# Varying an antibody against a Phaeodactylibacter protein

The target was a T9SS type A sorting domain-containing protein from Phaeodactylibacter.

Target sequence: EPGTPPQLALFPNPARDFINFELRGARPAPDGVFRILDAQGRLLQSIPAREAPGTVVVPVQDWAAGAYVVQYLEGGQLRAAEQFLKVE

Starting antibody Fv, numbered sequentially along each chain: VH: EVQLVESGGGLVQPGGSLRLSCVASGLTVSEWGMSWVRQAPGKGLEWVSAILAGEEFTYYSDSVKGRFTISRDSSMNTLYLQMDSLRVEDTAVYFCARENLLFSKSSGNFQFRIEYWGQGTLVTVSS VL: QSVVTQPPSVSAAPGQKVTISCSGGSFDDDDVYVSWYQQLPGTAPKLLIYDNSERPSGIPDRFSGSKSGTSATLDITGLQTGDEADYYCGTKDESTGRWVFGGGTKLTVL

Predicted complex (target, then binder):
Amino acid sequence: EPGTPPQLALFPNPARDFINFELRGARPAPDGVFRILDAQGRLLQSIPAREAPGTVVVPVQDWAAGAYVVQYLEGGQLRAAEQFLKVE
Amino acid sequence: EVQLVESGGGLVQPGGSLRLSCVASGLTVSEWGMSWVRQAPGKGLEWVSAILAGEEFTYYSDSVKGRFTISRDSSMNTLYLQMDSLRVEDTAVYFCARENLLFSKSSGNFQFRIEYWGQGTLVTVSS
Amino acid sequence: QSVVTQPPSVSAAPGQKVTISCSGGSFDDDDVYVSWYQQLPGTAPKLLIYDNSERPSGIPDRFSGSKSGTSATLDITGLQTGDEADYYCGTKDESTGRWVFGGGTKLTVL
């Protein structure tokens, strides 16, 4: 089918001080939002996609070591998700 | 320790309204996905509504869409379910629940599951 | 909307094994995952199994789940009188964000 689902690219993984992410395979929608959750599902950060036209850079140096999930939503529907590991 | 305490249930006539509250401790309701699930007396579980963490996106089952409204108040750390145009079939114990991410060895991904539940509050709709 | 079906009741003696079935037309899709919940009398449900066969921390391995074709099963071995409860299967429709539960199965331990 045309319209391959968008994909999130996260780097570096593992992350130490920063996590970079970008949407690939599609341009972010005007109502899109990026969300970062901890391993238990607690929301840590929400970034409107219109404020992030390219690669998003988030400082994570003060975050606990562990797994994190980045989601991309449009209109409240999940379109892409990926996980990264934060190390000391 | 996470605790969810529902209140606001009671007896109401068909066509009436009622607002349920779920006070949380051990968590901040705006940081988590939250749901309402109901159970009619002697019957099974029925998912009712959900609200997304941090966002104002809300989801409803077909049976309640247009009549019920889920919301939260971060200052009171409370989840609400406003129930309007109540029908006899809305009679149930209503549970407040928090969604968690759980790692799946089979999929290799985190996926949301309903893990934490309150004790429920009974709503009776009767003429 | 999806229909998820369970037998209304099952029974077995202490120490035996019981299998509770759950059927859904969508279950043959590999992207559909089944969860199981235990509800002891007068209490809220408790998650027993997620993603067809995974156990949350604290759930003993005598509870196991599987999914094949349009059917999912919960197996309970070494039955105890404390296992007497209602058991629900459920799934999340990822396209709508909605949950669907089966009608529940009452387990009686004789």

All structures and binding outcomes described here were computer predictions, not measurements.

## Candidate 1

The replacement H:N100S altered a CDR-H3 asparagine that grazed target Gln40 (H: and L: mark the antibody's heavy and light chains; target residues have no prefix). Predicted binding stayed about where it was, so the starting design remained the parent, the best so far. Serine grazed Gln40 too, suggesting little depended on this side chain.

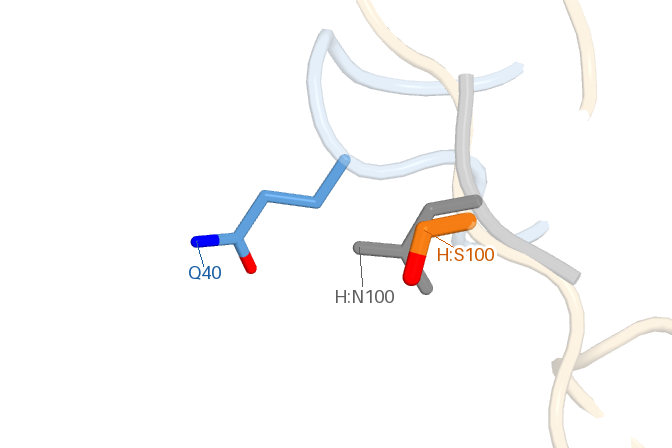
H:N100S beside Gln40, with the old side chain gray, the new one orange and the target blue. Only one of the repeated predictions is pictured each time, with dashes for its possible hydrogen bonds; the description keeps to bonds found in a majority of the models.

## Candidate 2

H:W32F changed the CDR-H1 tryptophan lying against Gln40, Gly41 and Arg42. Modelled binding was worse than the parent's. Phenylalanine touched the same residues, but H:Leu101 came away from Leu37. The larger ring may have helped seat the neighboring loop.

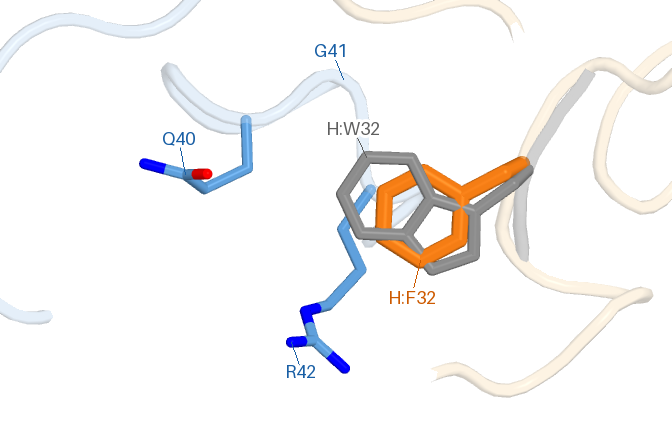
H:W32F with target Gln40, Gly41 and Arg42.

## Candidate 3

H:G33T in CDR-H1 came with H:N109I in CDR-H3. The glycine had no consistent partner, and the asparagine brushed Gln83. The model estimated that the pair boosted binding, and both were carried forward. Neither position gained contacts, though H:Leu101 now reached Ala39. An indirect effect on loop shape was plausible, but neither replacement could be credited alone.

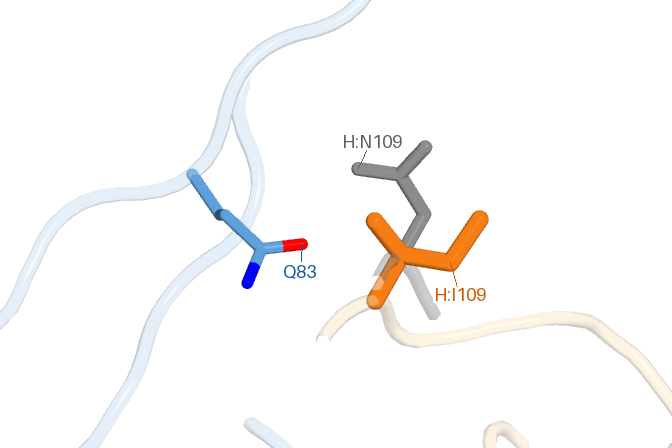
H:N109I beside target Gln83.

## Candidate 4

H:L101F and H:G108W both enlarged CDR-H3 residues. The leucine nestled among Leu37, Ala39, Gln40, Gly41 and Val69, sharing a backbone hydrogen bond with Gln40; the glycine's backbone bonded to Gln83. Once both were introduced, the predicted interaction weakened. The antibody shifted, leaving phenylalanine only glancing contacts and tryptophan no lasting ones. Added bulk probably disturbed the loop's fit.

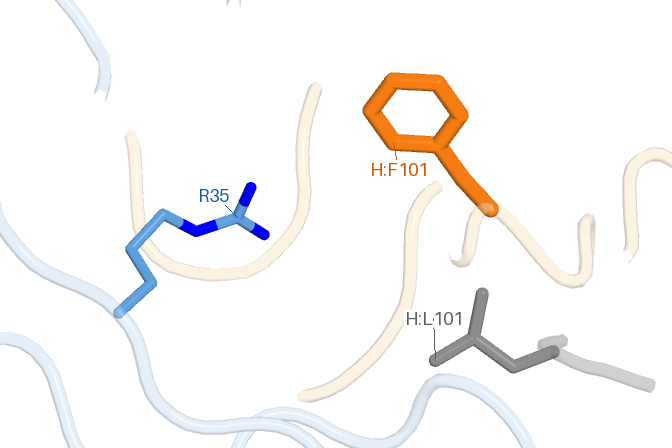
H:L101F near target Arg35, with the parent overlaid on the new pose.

## Candidate 5

H:G108R replaced the same glycine, while H:F112W replaced a CDR-H3 ring resting on Leu37. With both made, computed binding held roughly steady, and the parent stayed. Arginine kept the backbone bond to Gln83 and tryptophan still met Leu37, which likely explained the tolerance.

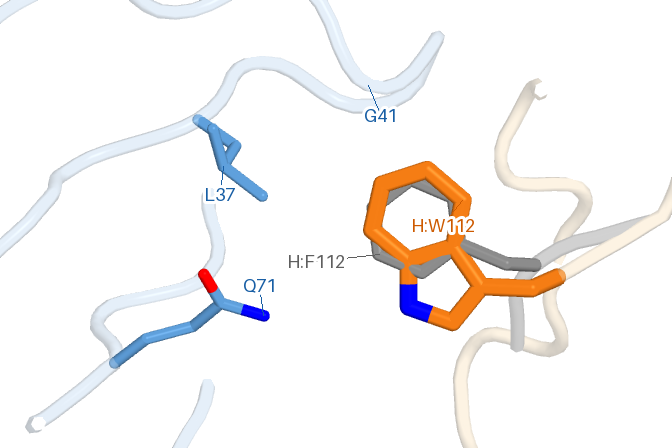
H:F112W with target Leu37, Gly41 and Gln71.

## Candidate 6

H:E31G removed a CDR-H1 side chain that lay against Arg42 and formed a salt bridge with it. Predicted binding was far worse than the parent's. Glycine preserved a backbone hydrogen bond with Leu43 but lost Arg42, suggesting that the charge pair and its packing were an important anchor.

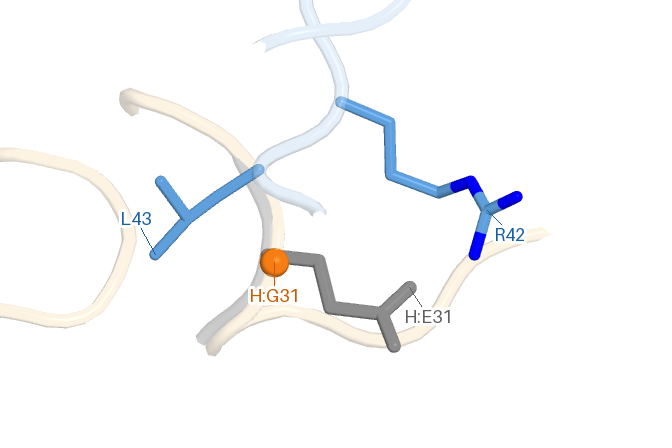
H:E31G with target Arg42 and Leu43.

## Candidate 7

H:N100S was tried again on the updated parent, where the asparagine still skimmed Gln40. The model estimated essentially no change in binding, and the replacement was not kept. As before, serine made the same faint contact.

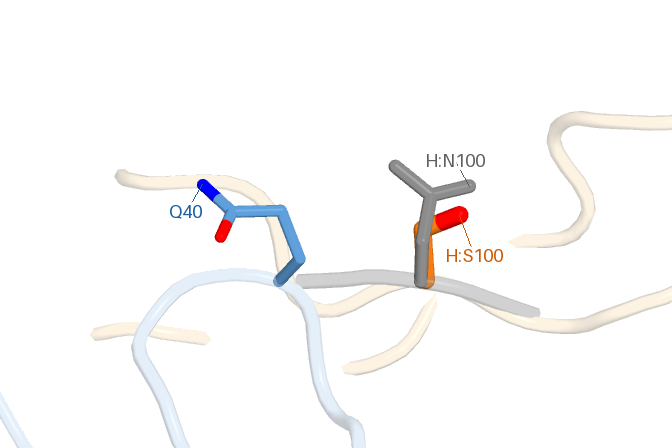
H:N100S beside target Gln40.

## Candidate 8

H:F57R changed a CDR-H2 ring covering Gly75 and Gly76, and H:L101R changed the leucine seated against Leu37 and Val69. With both introduced, the modelled interaction weakened sharply. The antibody could not be placed reliably, so its contacts were unknown. Positive charge may have suited one or both largely nonpolar sites poorly.

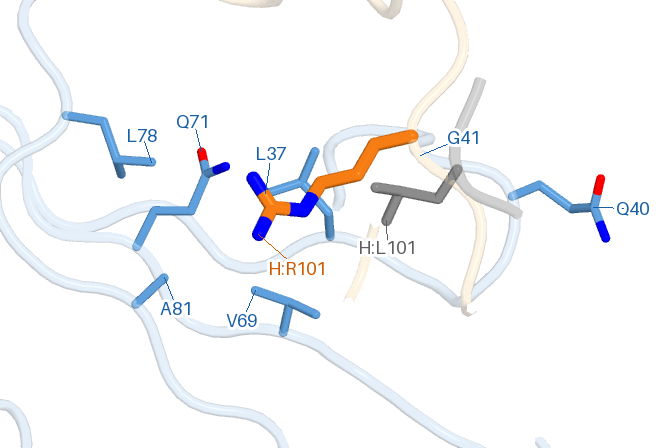
H:L101R with target residues including Leu37, Gln40 and Val69.

## Candidate 9

H:L101F came alone this time, replacing the leucine on the patch around Leu37, Ala39 and Val69. Predicted binding went down. Phenylalanine kept Leu37, Gly41 and the backbone bond to Gln40, but lost Ala39 and Val69. Nearby, H:Phe103 and H:Phe110 found new partners and H:Phe112 left Leu37, so the rigid ring apparently forced a less favorable arrangement.

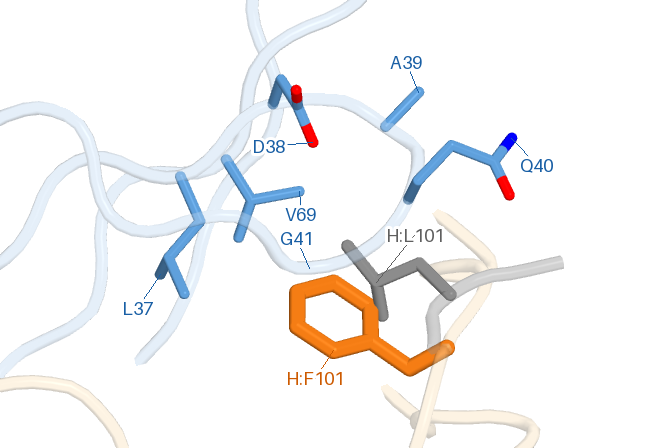
H:L101F with target Leu37 through Gly41, and Val69.

## Candidate 10

H:Y59W replaced a CDR-H2 tyrosine that leaned on Gly76 and hydrogen-bonded to its backbone. Computed binding fell below the parent's. Tryptophan made no sustained contact, probably because it lacked tyrosine's well-placed hydroxyl.

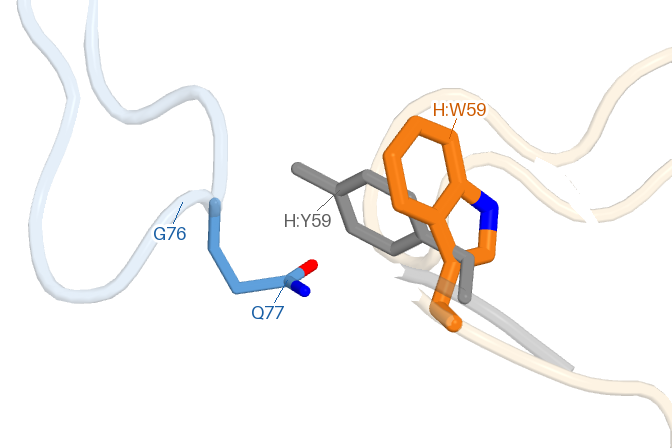
H:Y59W with target Gly76 and Gln77.

## Candidate 11

H:L52M and H:E55K altered CDR-H2, where the leucine touched Arg35 and Leu73 and the glutamate hydrogen-bonded to Ser46. The model estimated that the pair greatly diminished binding. Methionine kept both partners, whereas lysine found none. Reversing the charge near Arg35 may have caused repulsion, though a cost from methionine could not be excluded.

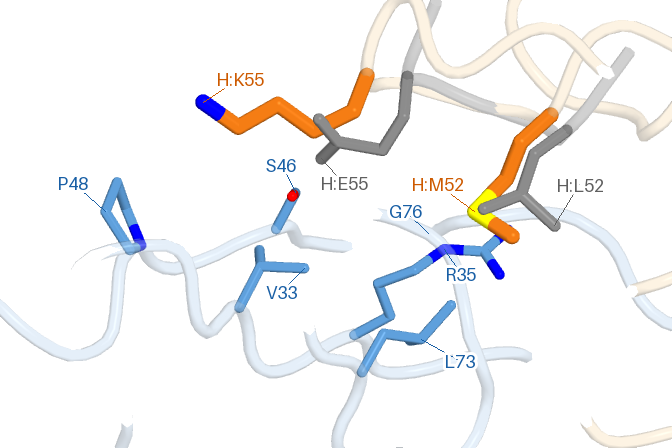
H:L52M and H:E55K with target residues including Arg35, Ser46 and Leu73.

## Candidate 12

H:E55D shortened the glutamate that bonded to Ser46 while preserving its charge. The predicted interaction persisted almost unaltered, and the parent was retained. Aspartate no longer reached Ser46, hinting that negative charge mattered more here than that hydrogen bond.

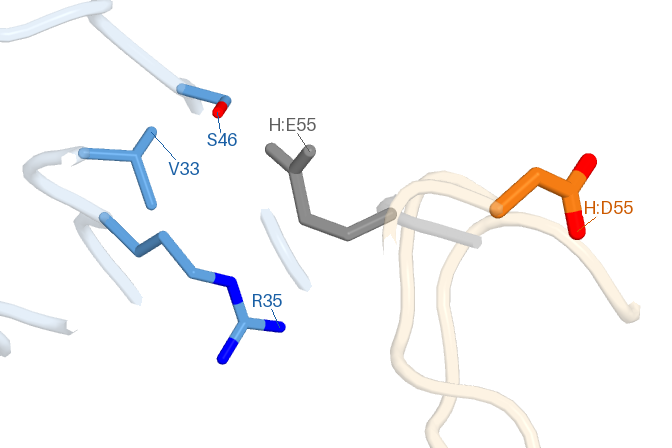
H:E55D with target Val33, Arg35 and Ser46.

## Candidate 13

H:N100Q and H:I109S changed CDR-H3 residues that lightly touched Gln40 and Gln83, respectively. When both were made, modelled binding dropped. Glutamine pressed more fully against Gln40 and serine still brushed Gln83, so the contacts did not explain the decline.

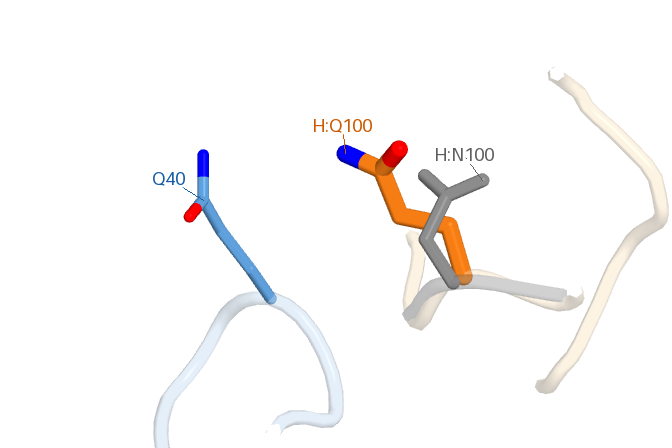
H:N100Q beside target Gln40.

## Candidate 14

L:T96N replaced a CDR-L3 threonine just within reach of Gln77. Predicted binding was on par with that of the parent, which stayed in place. Asparagine made an equally slight contact, as might be expected of a polar swap at the interface's edge.

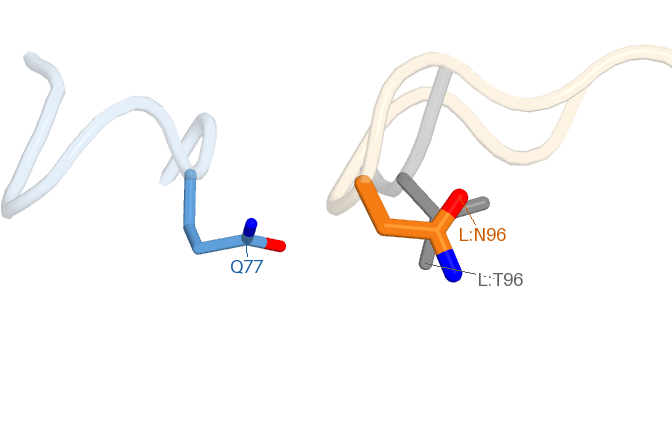
L:T96N beside target Gln77.

## Candidate 15

H:L101N put a polar amide in place of the leucine that contacted Leu37, Ala39, Gln40, Gly41 and Val69. The model estimated that it improved binding, and this design became the parent.

The antibody settled differently, with asparagine only skimming Gln40 and Gly41. H:Leu102 moved onto Leu37 and Ala39, H:Asn100 hydrogen-bonded to the Gln40 backbone, and H:Phe110 left Ala39, Ala67 and Val69. The neighbors seemed to have taken over the old leucine's jobs, keeping the hydrophobic patch covered in a more favorable arrangement.

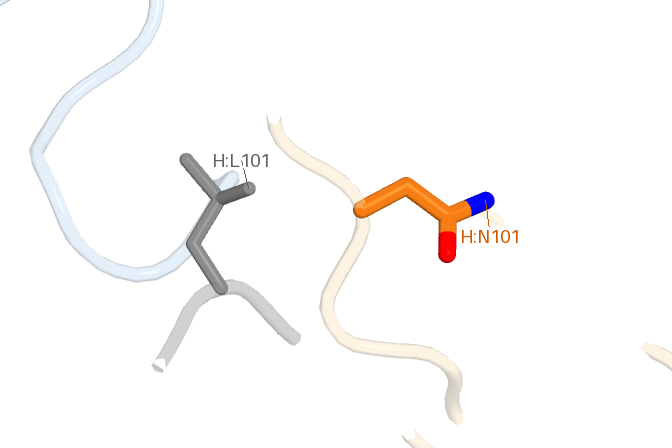
H:L101N, with the previous parent overlaid on the new pose and no target residue close enough to draw.

## Candidate 16

L:G97Q added a side chain at a CDR-L3 position without regular target contact. Once it was introduced, the computed interaction strengthened, and the replacement was carried forward. Glutamine had no regular partner either. Elsewhere, H:Asn100 gained a further hydrogen bond to Gln40 and H:Leu52 eased off Arg35. Any benefit was probably indirect, by a route the contacts did not reveal.

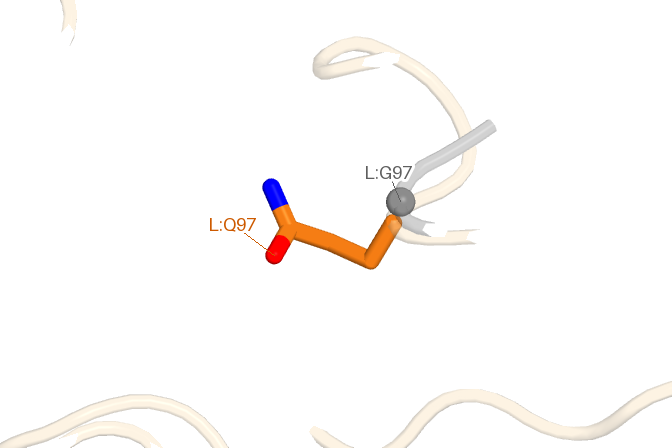
L:G97Q, with no target residue near enough to show.

## Candidate 17

H:L52S shrank the CDR-H2 leucine, which by now only grazed Arg35, Leu73 and Gly76. Predicted binding went down steeply. Serine retained just a faint touch on Arg35, and L:Glu94 lost its contact with Leu78. Leucine's nonpolar bulk may have supported the surrounding loops more than its light contacts implied.

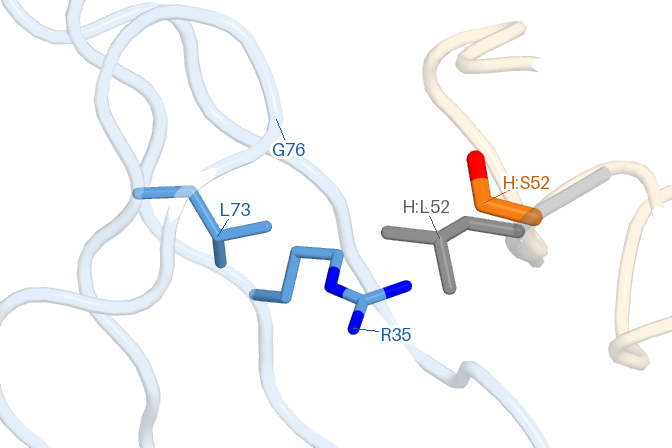
H:L52S with target Arg35, Leu73 and Gly76.

## What the predictions favored

The best design was candidate 16, carrying H:G33T, H:L101N, H:N109I and L:G97Q. It was predicted to bind far better than the start, with a confidently modelled interface.

Final sequence: VH: EVQLVESGGGLVQPGGSLRLSCVASGLTVSEWTMSWVRQAPGKGLEWVSAILAGEEFTYYSDSVKGRFTISRDSSMNTLYLQMDSLRVEDTAVYFCARENNLFSKSSGIFQFRIEYWGQGTLVTVSS VL: QSVVTQPPSVSAAPGQKVTISCSGGSFDDDDVYVSWYQQLPGTAPKLLIYDNSERPSGIPDRFSGSKSGTSATLDITGLQTGDEADYYCGTKDESTQRWVFGGGTKLTVL

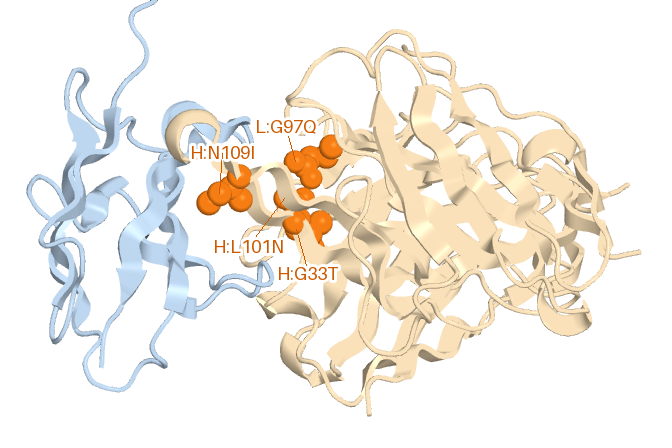
The final complex, with the target pale blue, the antibody pale orange and side chains that differ from the start as orange spheres.

Along the target loop from Gln40 to Leu43, the predictions favored an acidic H:Glu31 opposite Arg42 and the broad ring of H:Trp32 beside it. Around Gly76, they favored the hydroxyl of H:Tyr59 and nonpolar bulk at H:Leu52, with aromatic H:Phe57 lying across that loop. Either acid served at H:55, near Arg35 and Ser46.

The patch of Leu37, Ala39 and Val69 appeared to want an aliphatic side chain, best supplied by H:Leu102 with asparagine at H:101. Around it, H:Asn100 and H:Arg113 hydrogen-bonded to Gln40, while H:Ser104, H:Ser106 and H:Ser107 bonded along the strand from Ala81 to Gln83. H:Phe103 rested on Leu78 and H:Ile109 on Gln83. These CDR-H3 roles went untested in the final pose.

The predictions argued against stripping H:Glu31, shrinking H:Trp32 or H:Leu52, and placing tryptophan at H:59 or phenylalanine at H:101. Positive charge at H:55, H:57 or H:101 also looked worth avoiding, although each was tried only alongside another replacement.